Editing an antibody against a HigA antidote protein

The target is a bacterial addiction module antidote protein of the HigA family, the antitoxin half of a toxin–antitoxin pair. Its site combines a loop near the N terminus, rich in methionine and proline, with helices bearing both hydrophobic and charged side chains.

Target sequence: MTMRMLNPPHPGDFIRTEIIDAHGLTVTAAAQTLGVSRPALSSLLNGKASLSGDMALRLEKAFGVDMETLMRMQSSYDIAQARQRERTIRVRRYQPAPVRA

Starting antibody Fv: VH: QVQLVQSGAEVKKPGSSVKVSCKASGYDETLSQVHWVRQAPGQGLEWMGIIYISDGQTYYNQRFKGRVTITADESTSTAYMELSSLRSEDTAVYYCARYDHGPSAFDYWGQGTLVTVSS VL: DIVMTQTPLSLSVTPGQPASISCRSSQSLLYFNIINMLHWYLQKPGQSPQLLIYKASNRYSGVPDRFSGSGSGTDFTLKISRVEAEDVGVYYCMQNGYIPTTFGQGTKLEIK

In silico complex, binder last:
């Protein structure tokens, strides 16, 4: 049994519940605080867009959340999504040619 | 509003197989991943496995030792669970459940399918 | 496999009184030391399970505010501030941080 999580949360899920809702902010107010458009923030919060380094830094500056942790969440999400496509990505292991006698 | 509708109850003999279907209806989003969970009479819940609909990737609880096969048909938004080499202890209600990324949990469950295994 | 241990396994509660259910996991369910991959379900008699609380403390849509979840890591609690007749059923905690997904044994809530 591996300890790998099959469905790690999207960082947008964490940001919505533990940052924005926790501070009682609307999405509009949070977008203003972060200096981004409301649609850009909404896409992130709904898991439709990836967390960028710029957005992670804005969240750190505005709310004190560690941007490295947020970016690692995005990486874990991306890895899990790629694994869900494993069967459709058909790539064979590279095998070097045998040494000639 | 999402509904997961499962196939009807089944009575099976030991050693045979059963295949339960689970069809999503009532909303525009495609069914992305389906989990199967069973519950023996008077007992708790036991996770059986998962399928990712778009590519058919599966993961199974090893307690079933290859007796479970989960498949899906993306065009009909239907998932299937087949359990082979049935034993009396496989008598249970079998549920399908939808995973949703928002709660990161199962938000909708099928109505359950009773499978009775008796000689 | 992660073992989920619920206590008590059975509760009998006078209507209007509080109830509390404990769930303990054999390993920490904290993802990135922030997100608890622990959820609570209610299975009413003759029904499928329904989601009550997700990620330890968040009420699912439509769940009354008399339900609350708390705890972190390995120790979690579901509380009902005032039990009503409609709360009867079996409560399960579930973890999906590790494969396989596992459930607690269930806690049966009855009205006395």
């Amino acid at each position: 049994m591996t300890m790998r999580m099959l469905n790690p949360p999207h960082p947008g899920d964490f940001i919505r519940t533990e940052i924005i809702d926790a501070h009682g902010l609307t999405v509009t107010a949070a977008a203003q605080t972060l200096g981004v458009s409301r649609p850009a923030l909404s896409s992130l919060l709904n898991g439709k867009a990836s967390l960028s380094g710029d957005m992670a830094l804005r969240l750190e500056k505005a709310f004190g959340v560690d941007m490295e942790t947020l970016m690692r969440m995005q990486s874990s999400y991306d890895i899990a999504q790629a694994r869900q496509r494993e069967r459709t990505i058909r790539v064979r292991r590279y095998q070097p040619a045998p040494v000639r006698a | 509003q999402v509904q997961l509708v499962q196939s009807g109850a089944e009575v099976k003999k030991p050693g045979s197989s059963v295949k339960v279907s689970c069809k999503a209806s009532g909303y525009d989003e495609t069914l992305s991943q389906v989990h199967w969970v069973r519950q023996a009479p008077g007992q708790g819940l036991e996770w059986m496995g998962i399928i990712y609909i778009s590519d058919g990737q599966t993961y199974y609880n090893q307690r079933f030792k290859g007796r479970v096969t989960i498949t899906a048909d993306e065009s009909t938004s239907t998932a299937y669970m087949e359990l082979s080499s049935l034993r009396s202890e496989d008598t249970a209600v079998y549920y399908c459940a939808r995973y949703d990324h928002g709660p990161s949990a199962f938000d909708y469950w099928g109505q359950g399918t009773l499978v009775t295994v008796s000689s | 496999d992660i073992v989920m241990t619920q206590t008590p396994l059975s509760l009998s509660v006078t209507p209007g009184q509080p109830a509390s259910i404990s769930c303990r996991s054999s390993q920490s369910l904290l993802y990135f030391n922030i997100i608890n991959m622990l959820h609570w379900y209610l299975q009413k008699p003759g029904q499928s399970p329904q989601l009550l609380i997700y990620k330890a403390s968040n009420r699912y849509s439509g769940v009354p505010d008399r339900f609350s979840g708390s705890g972190s890591g390995t120790d979690f609690t579901l509380k009902i501030s005032r039990v009503e007749a409609e709360d009867v059923g079996v409560y399960y905690c579930m973890q999906n941080g590790y494969i396989p997904t596992t459930f607690g044994q269930g806690t049966k809530l009855e009205i006395k």

Numbering is sequential along each chain and follows no antibody scheme. All structures and outcomes here come from calculation, and none has been measured in the laboratory. Each round edits the best design so far, called the template, and is judged against it.

Problem 1. What does heavy-chain Y99V, in CDR-H3, do to the complex?

Solution. It is predicted to destabilize it. The tyrosine rests against target N7 and hydrogen-bonds to its backbone, whereas the valine variant cannot be placed reliably. Valine probably lacks the reach, and it has no hydroxyl to offer.

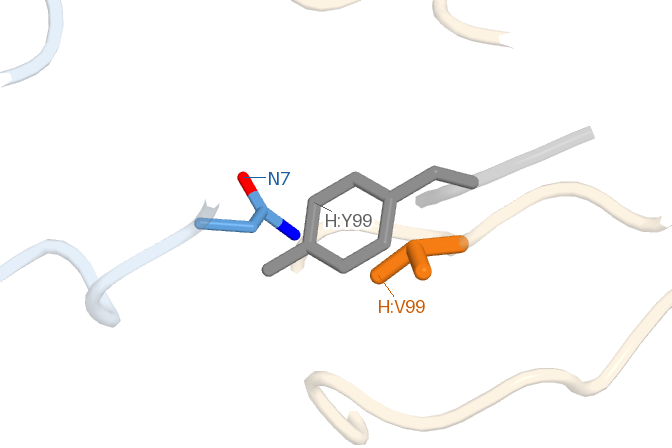
Heavy-chain Y99V beside target N7, with the old side chain gray, the new one orange and the target residue blue. Throughout, dashed lines are the polar contacts of just the one model drawn; only those that persist from model to model count as bonds in the text.

Problem 2. How does heavy-chain G56R, in CDR-H2, fare?

Solution. It scores about level with the template, which stays. The glycine backbone hydrogen-bonds to target R87. The variant's pose is uncertain, so contacts cannot explain the tie.

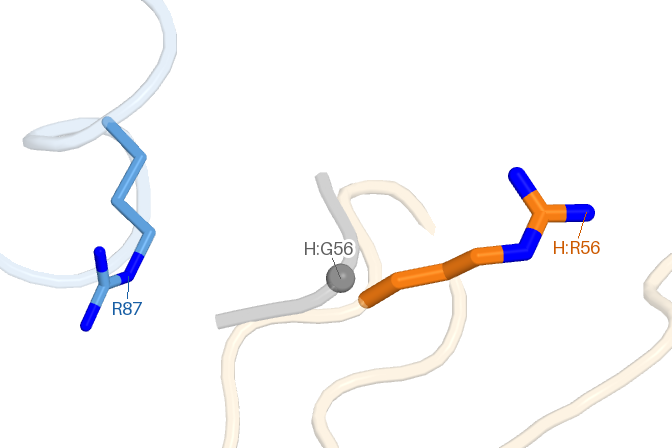
Heavy-chain G56R beside target R87.

Problem 3. What about the next position along, with heavy-chain Q57K?

Solution. It scores above the template and replaces it. Glutamine lies against target R87, while lysine forms a salt bridge with target E86. Pairing opposite charges seems to outweigh a lost hydrogen bond between heavy-chain D55 and the backbone of target R85.

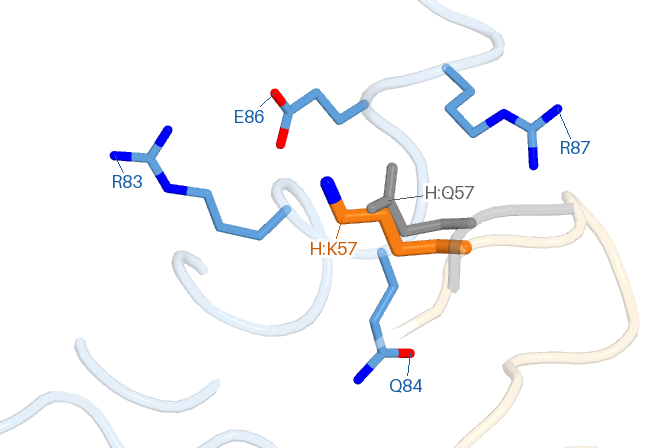
Heavy-chain Q57K with target R83, Q84, E86 and R87.

Problem 4. Light-chain F32Y adds a hydroxyl in CDR-L1. What follows?

Solution. The calculation strongly disfavors it. Phenylalanine nestles against target T69, R72 and M73, but with tyrosine no dependable arrangement emerges. This patch may not accommodate a longer side chain with a polar tip, which is costly to bury without a partner.

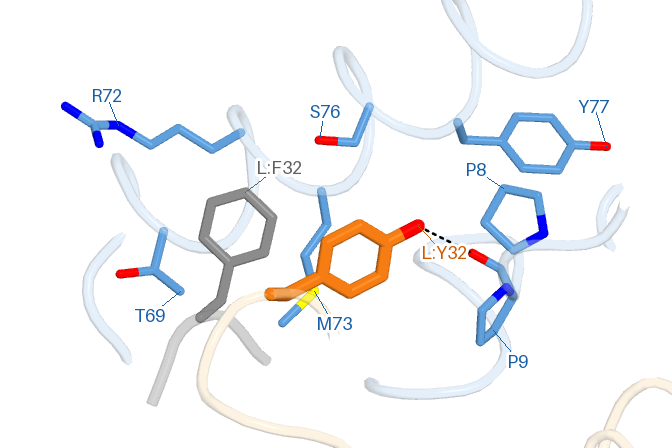
Light-chain F32Y with target residues including T69, R72, M73 and S76.

Problem 5. What would you expect of heavy-chain S104L, in CDR-H3?

Solution. It scores far below the template. Serine only grazes target P9, and the leucine variant has no trustworthy pose. Crowding is one possible cause, since a light contact need not mean spare room.

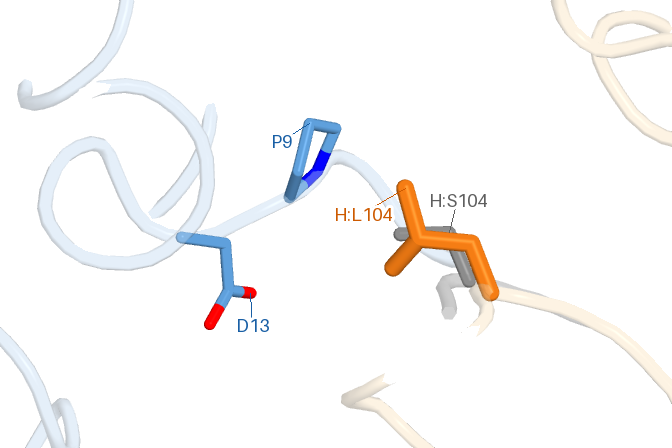
Heavy-chain S104L with target P9 and D13.

Problem 6. What happens when light-chain F32L in CDR-L1 comes with light-chain G97F in CDR-L3?

Solution. The pair is predicted to stabilize the complex, and both edits are carried forward. Of target T69, R72 and M73, leucine keeps only M73. Where glycine merely brushes target M3 and M5, the new phenylalanine settles against M5. Light-chain Y98 gains contact with target R4 and M5, and light-chain I99 with R4, although heavy-chain Y99 loses its hydrogen bond to target N7. Fuller packing along the target's N-terminal loop may explain the gain, but neither edit can be credited alone.

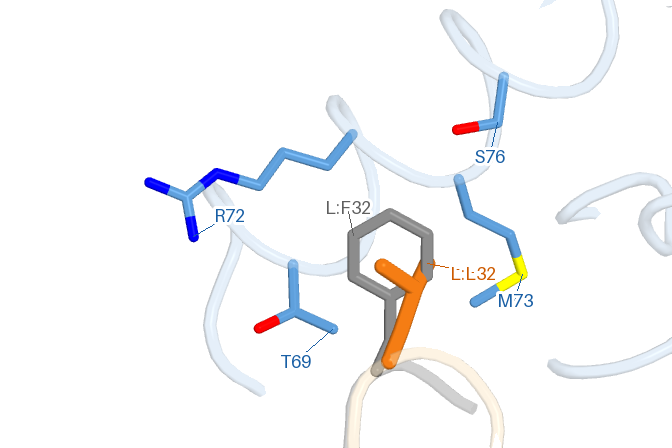
Light-chain F32L with target T69, R72, M73 and S76.

Problem 7. How does heavy-chain G102Y, in CDR-H3, compare?

Solution. It scores below the template. Tyrosine, like glycine, hardly meets target D13, and heavy-chain Y52 loses its hydrogen bond to target N7. The ring may disturb the loops while adding no useful contact.

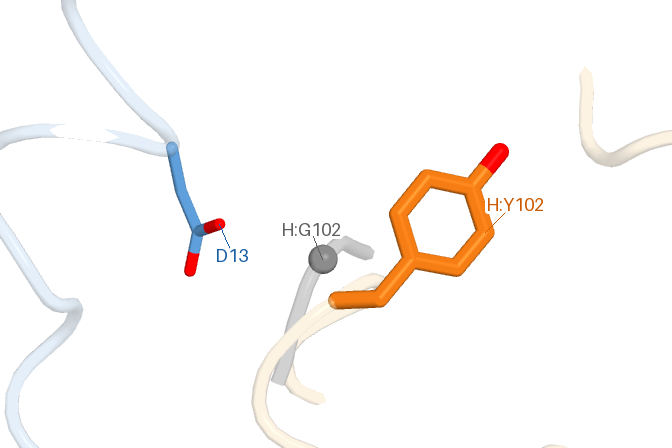
Heavy-chain G102Y beside target D13.

Problem 8. Light-chain I35L moves a side-chain branch in CDR-L1. With what effect?

Solution. The calculation is roughly indifferent, so isoleucine stays. Both residues contact target P9 and F14, with leucine trading target M73 for E18. Light-chain Y31 swaps target P8 for M73, and CDR-L3 loses some packing. Either aliphatic side chain apparently suits this hydrophobic patch.

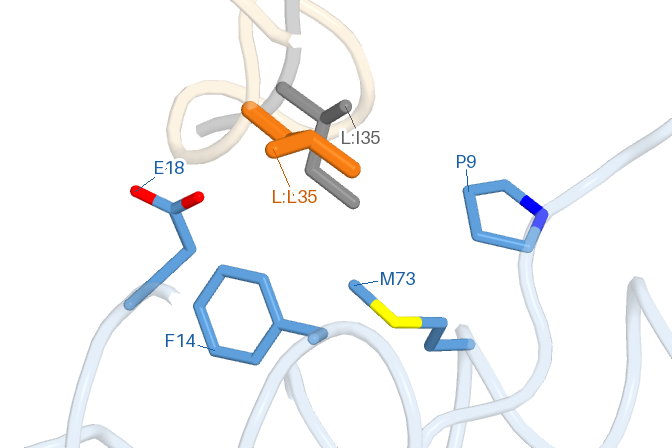
Light-chain I35L with target P9, F14, E18 and M73.

Problem 9. What does a larger ring do in the same loop, with light-chain Y31W?

Solution. Predicted stability is about unchanged, and the template stands. Both rings cover target M5, P8 and P9. Tryptophan gives up the hydrogen bond to target S76 and instead leans on S76 and M73. Elsewhere, heavy-chain Y99 regains its bond to target N7 and light-chain K55 meets target P9, while CDR-L3 loses some packing. These shifts seem to cancel.

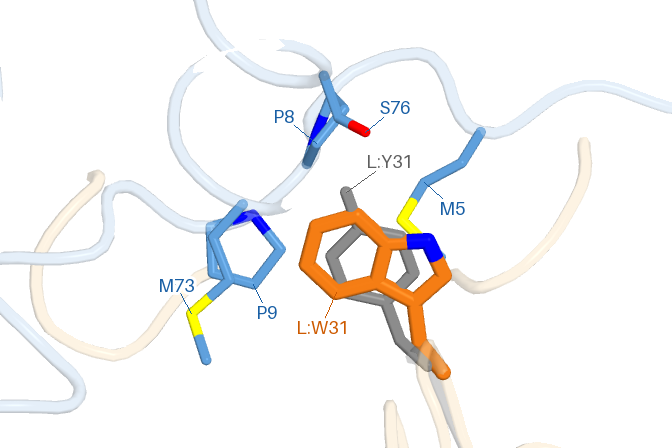
Light-chain Y31W with target M5, P8, P9, M73 and S76.

Problem 10. And the same exchange in CDR-H2, heavy-chain Y59W?

Solution. It scores on a par with the template and is not kept. Both rings lie against target R4 and L6, suggesting that tyrosine already supplies enough surface.

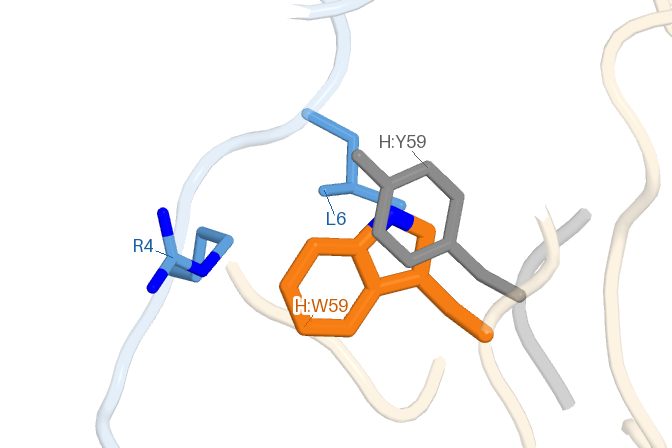
Heavy-chain Y59W with target R4 and L6.

Problem 11. What comes of combining heavy-chain G56W and Y59D in CDR-H2?

Solution. They are predicted to destabilize the complex greatly. In the template, the glycine backbone bonds to target R87 and the tyrosine covers target R4 and L6. The variant cannot be positioned with confidence. Aspartate is a poor partner for leucine, and tryptophan could strain the loop, but their effects cannot be separated.

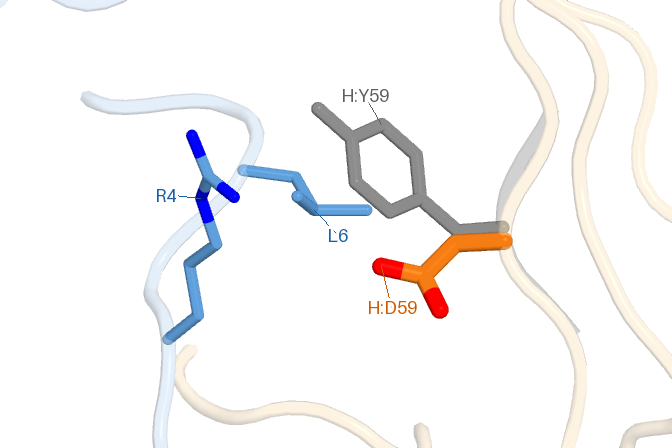
Heavy-chain Y59D, laid onto the earlier design's pose, with target R4 and L6.

Problem 12. Where does heavy-chain Y52D, also in CDR-H2, land?

Solution. It scores far below the template. Tyrosine hydrogen-bonds to target N7 and Q84 and also rests on Q84, whereas aspartate keeps only the Q84 bond. Heavy-chain K57 also ends up near the like charge of target R4. Lost contacts and repulsion may both contribute.

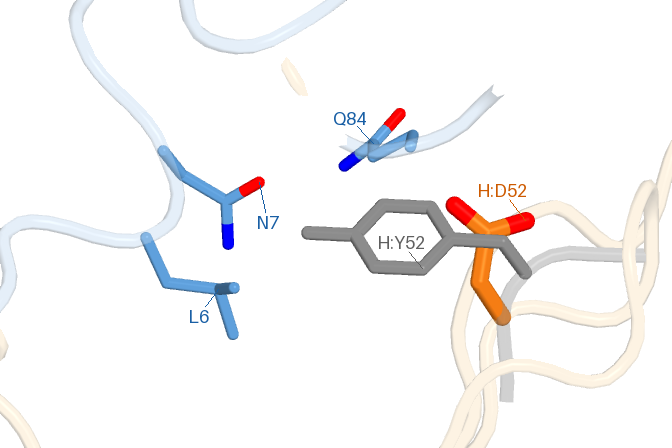
Heavy-chain Y52D with target L6, N7 and Q84.

Problem 13. What is the effect of light-chain S57K, in CDR-L2?

Solution. It is favored by the calculation and enters the template. Serine has no consistent target contact, while lysine reaches target E18 to form a salt bridge. That appears to outweigh the packing lost between light-chain Y31 and target P8, and between light-chain I34 and target M73.

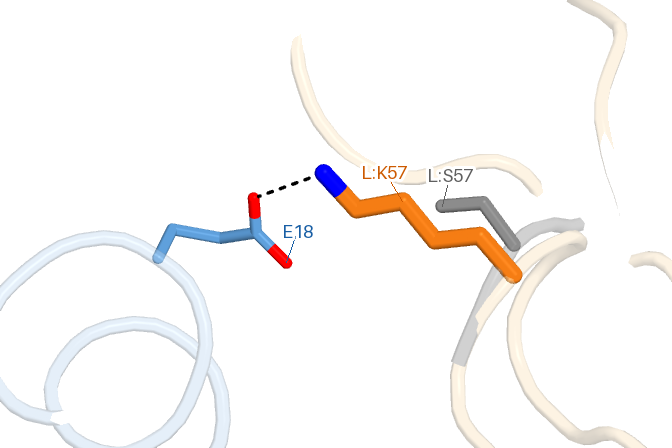
Light-chain S57K beside target E18.

Problem 14. How do heavy-chain H101L and G102Y fare together in CDR-H3?

Solution. The calculation disfavors them. Histidine skims target N46 and G47, while leucine sits against target H10. Tyrosine, like glycine, scarcely reaches target D13. The two light-chain contacts lost in round 13 return, so the contacts do not explain the decline.

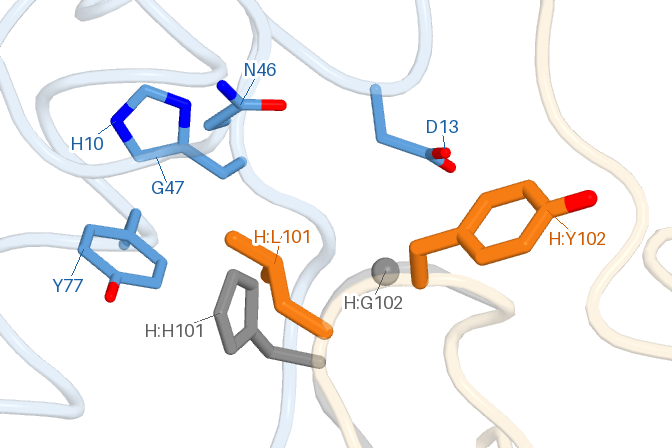
Heavy-chain H101L and G102Y with target H10, D13, N46, G47 and Y77.

Problem 15. What about light-chain K57R in CDR-L2 with light-chain I99N in CDR-L3?

Solution. The pair scores about the same as the template, which is retained. Arginine preserves the salt bridge to target E18. Asparagine keeps contact with target L6 but loses isoleucine's packing and backbone hydrogen bond with target R4. Heavy-chain Y59 also lets go of R4, and light-chain I35 of target P9. Possibly in compensation, heavy-chain Y52 bonds to the backbone of target L6 and light-chain I34 regains target M73.

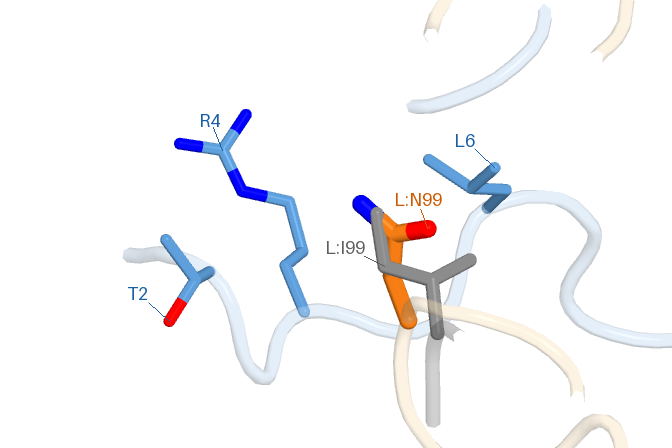
Light-chain I99N with target T2, R4 and L6.

Problem 16. Light-chain Y98E puts a negative charge in CDR-L3. What results?

Solution. The edit is predicted to be roughly neutral, and tyrosine stays. The ring spans target M3, R4 and M5, whereas glutamate engages only R4, adding a salt bridge. Light-chain I34 regains target M73. The gains seem only to repay the lost packing.

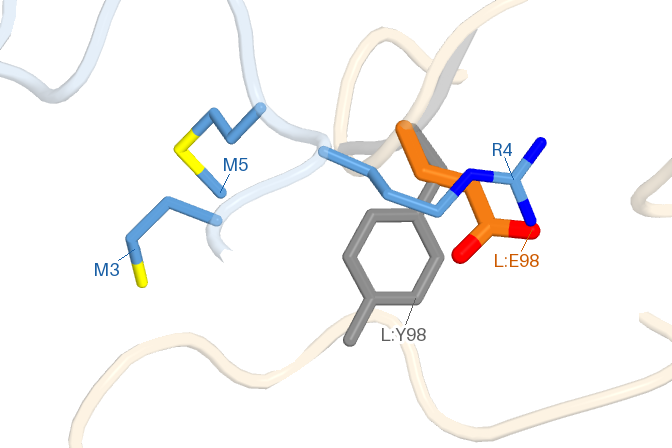
Light-chain Y98E with target M3, R4 and M5.

Problem 17. How does heavy-chain G102Y fare alone on the present template?

Solution. It is predicted to destabilize the complex. Contact with target D13 remains marginal, and heavy-chain Y52 again loses its bond to target N7, although light-chain Y31 and I34 regain target P8 and M73. This suggests that G102Y alone could account for the decline in round 14.

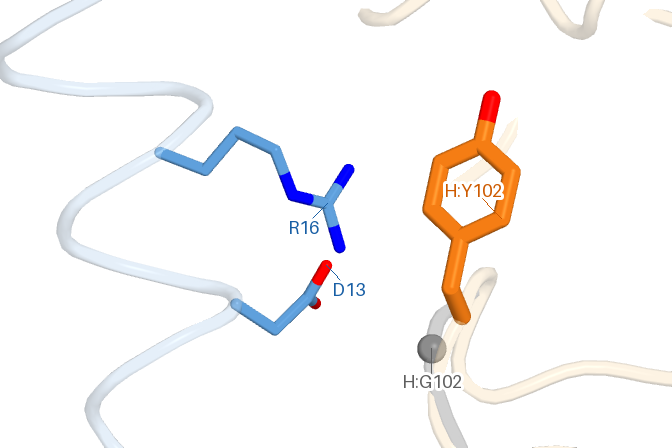
Heavy-chain G102Y with target D13 and R16.

The best design is the template from round 13, carrying heavy-chain Q57K and light-chain F32L, S57K and G97F. It scores far above the start, and its interface is predicted with moderate confidence.

Final sequence: VH: QVQLVQSGAEVKKPGSSVKVSCKASGYDETLSQVHWVRQAPGQGLEWMGIIYISDGKTYYNQRFKGRVTITADESTSTAYMELSSLRSEDTAVYYCARYDHGPSAFDYWGQGTLVTVSS VL: DIVMTQTPLSLSVTPGQPASISCRSSQSLLYLNIINMLHWYLQKPGQSPQLLIYKAKNRYSGVPDRFSGSGSGTDFTLKISRVEAEDVGVYYCMQNFYIPTTFGQGTKLEIK

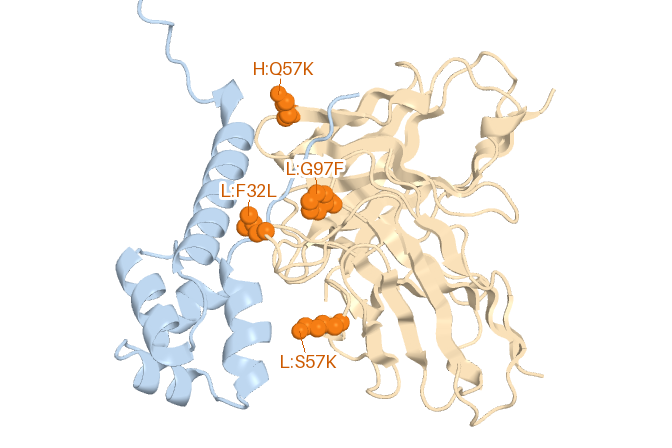
The final complex, with the target pale blue, the binder pale orange and side chains that differ from the start as orange spheres.

What, then, does this target want? The predictions favor aromatic and aliphatic cover for its N-terminal loop, from light-chain Y31, M37, F97, Y98 and I99 and heavy-chain Y59. Tryptophan is tolerated at light-chain 31 and heavy-chain 59. Around target F14 and M73 they favor aliphatic light-chain L32, I34 and I35, although L32 and F97 are supported only as a pair. Target N7 is best met by heavy-chain Q33 and the tyrosines at heavy-chain 52 and 99.

The predictions also favor positive charges near the target's acids: light-chain K55 faces D13, and light-chain K57 faces E18. Lysine is favored at heavy-chain 57 too, though its salt bridge to target E86 is not seen in the final model. They advise against short replacements for the two tyrosines at target N7, tyrosine at light-chain 32, bulk at heavy-chain 102 or 104, and heavy-chain G56W combined with Y59D.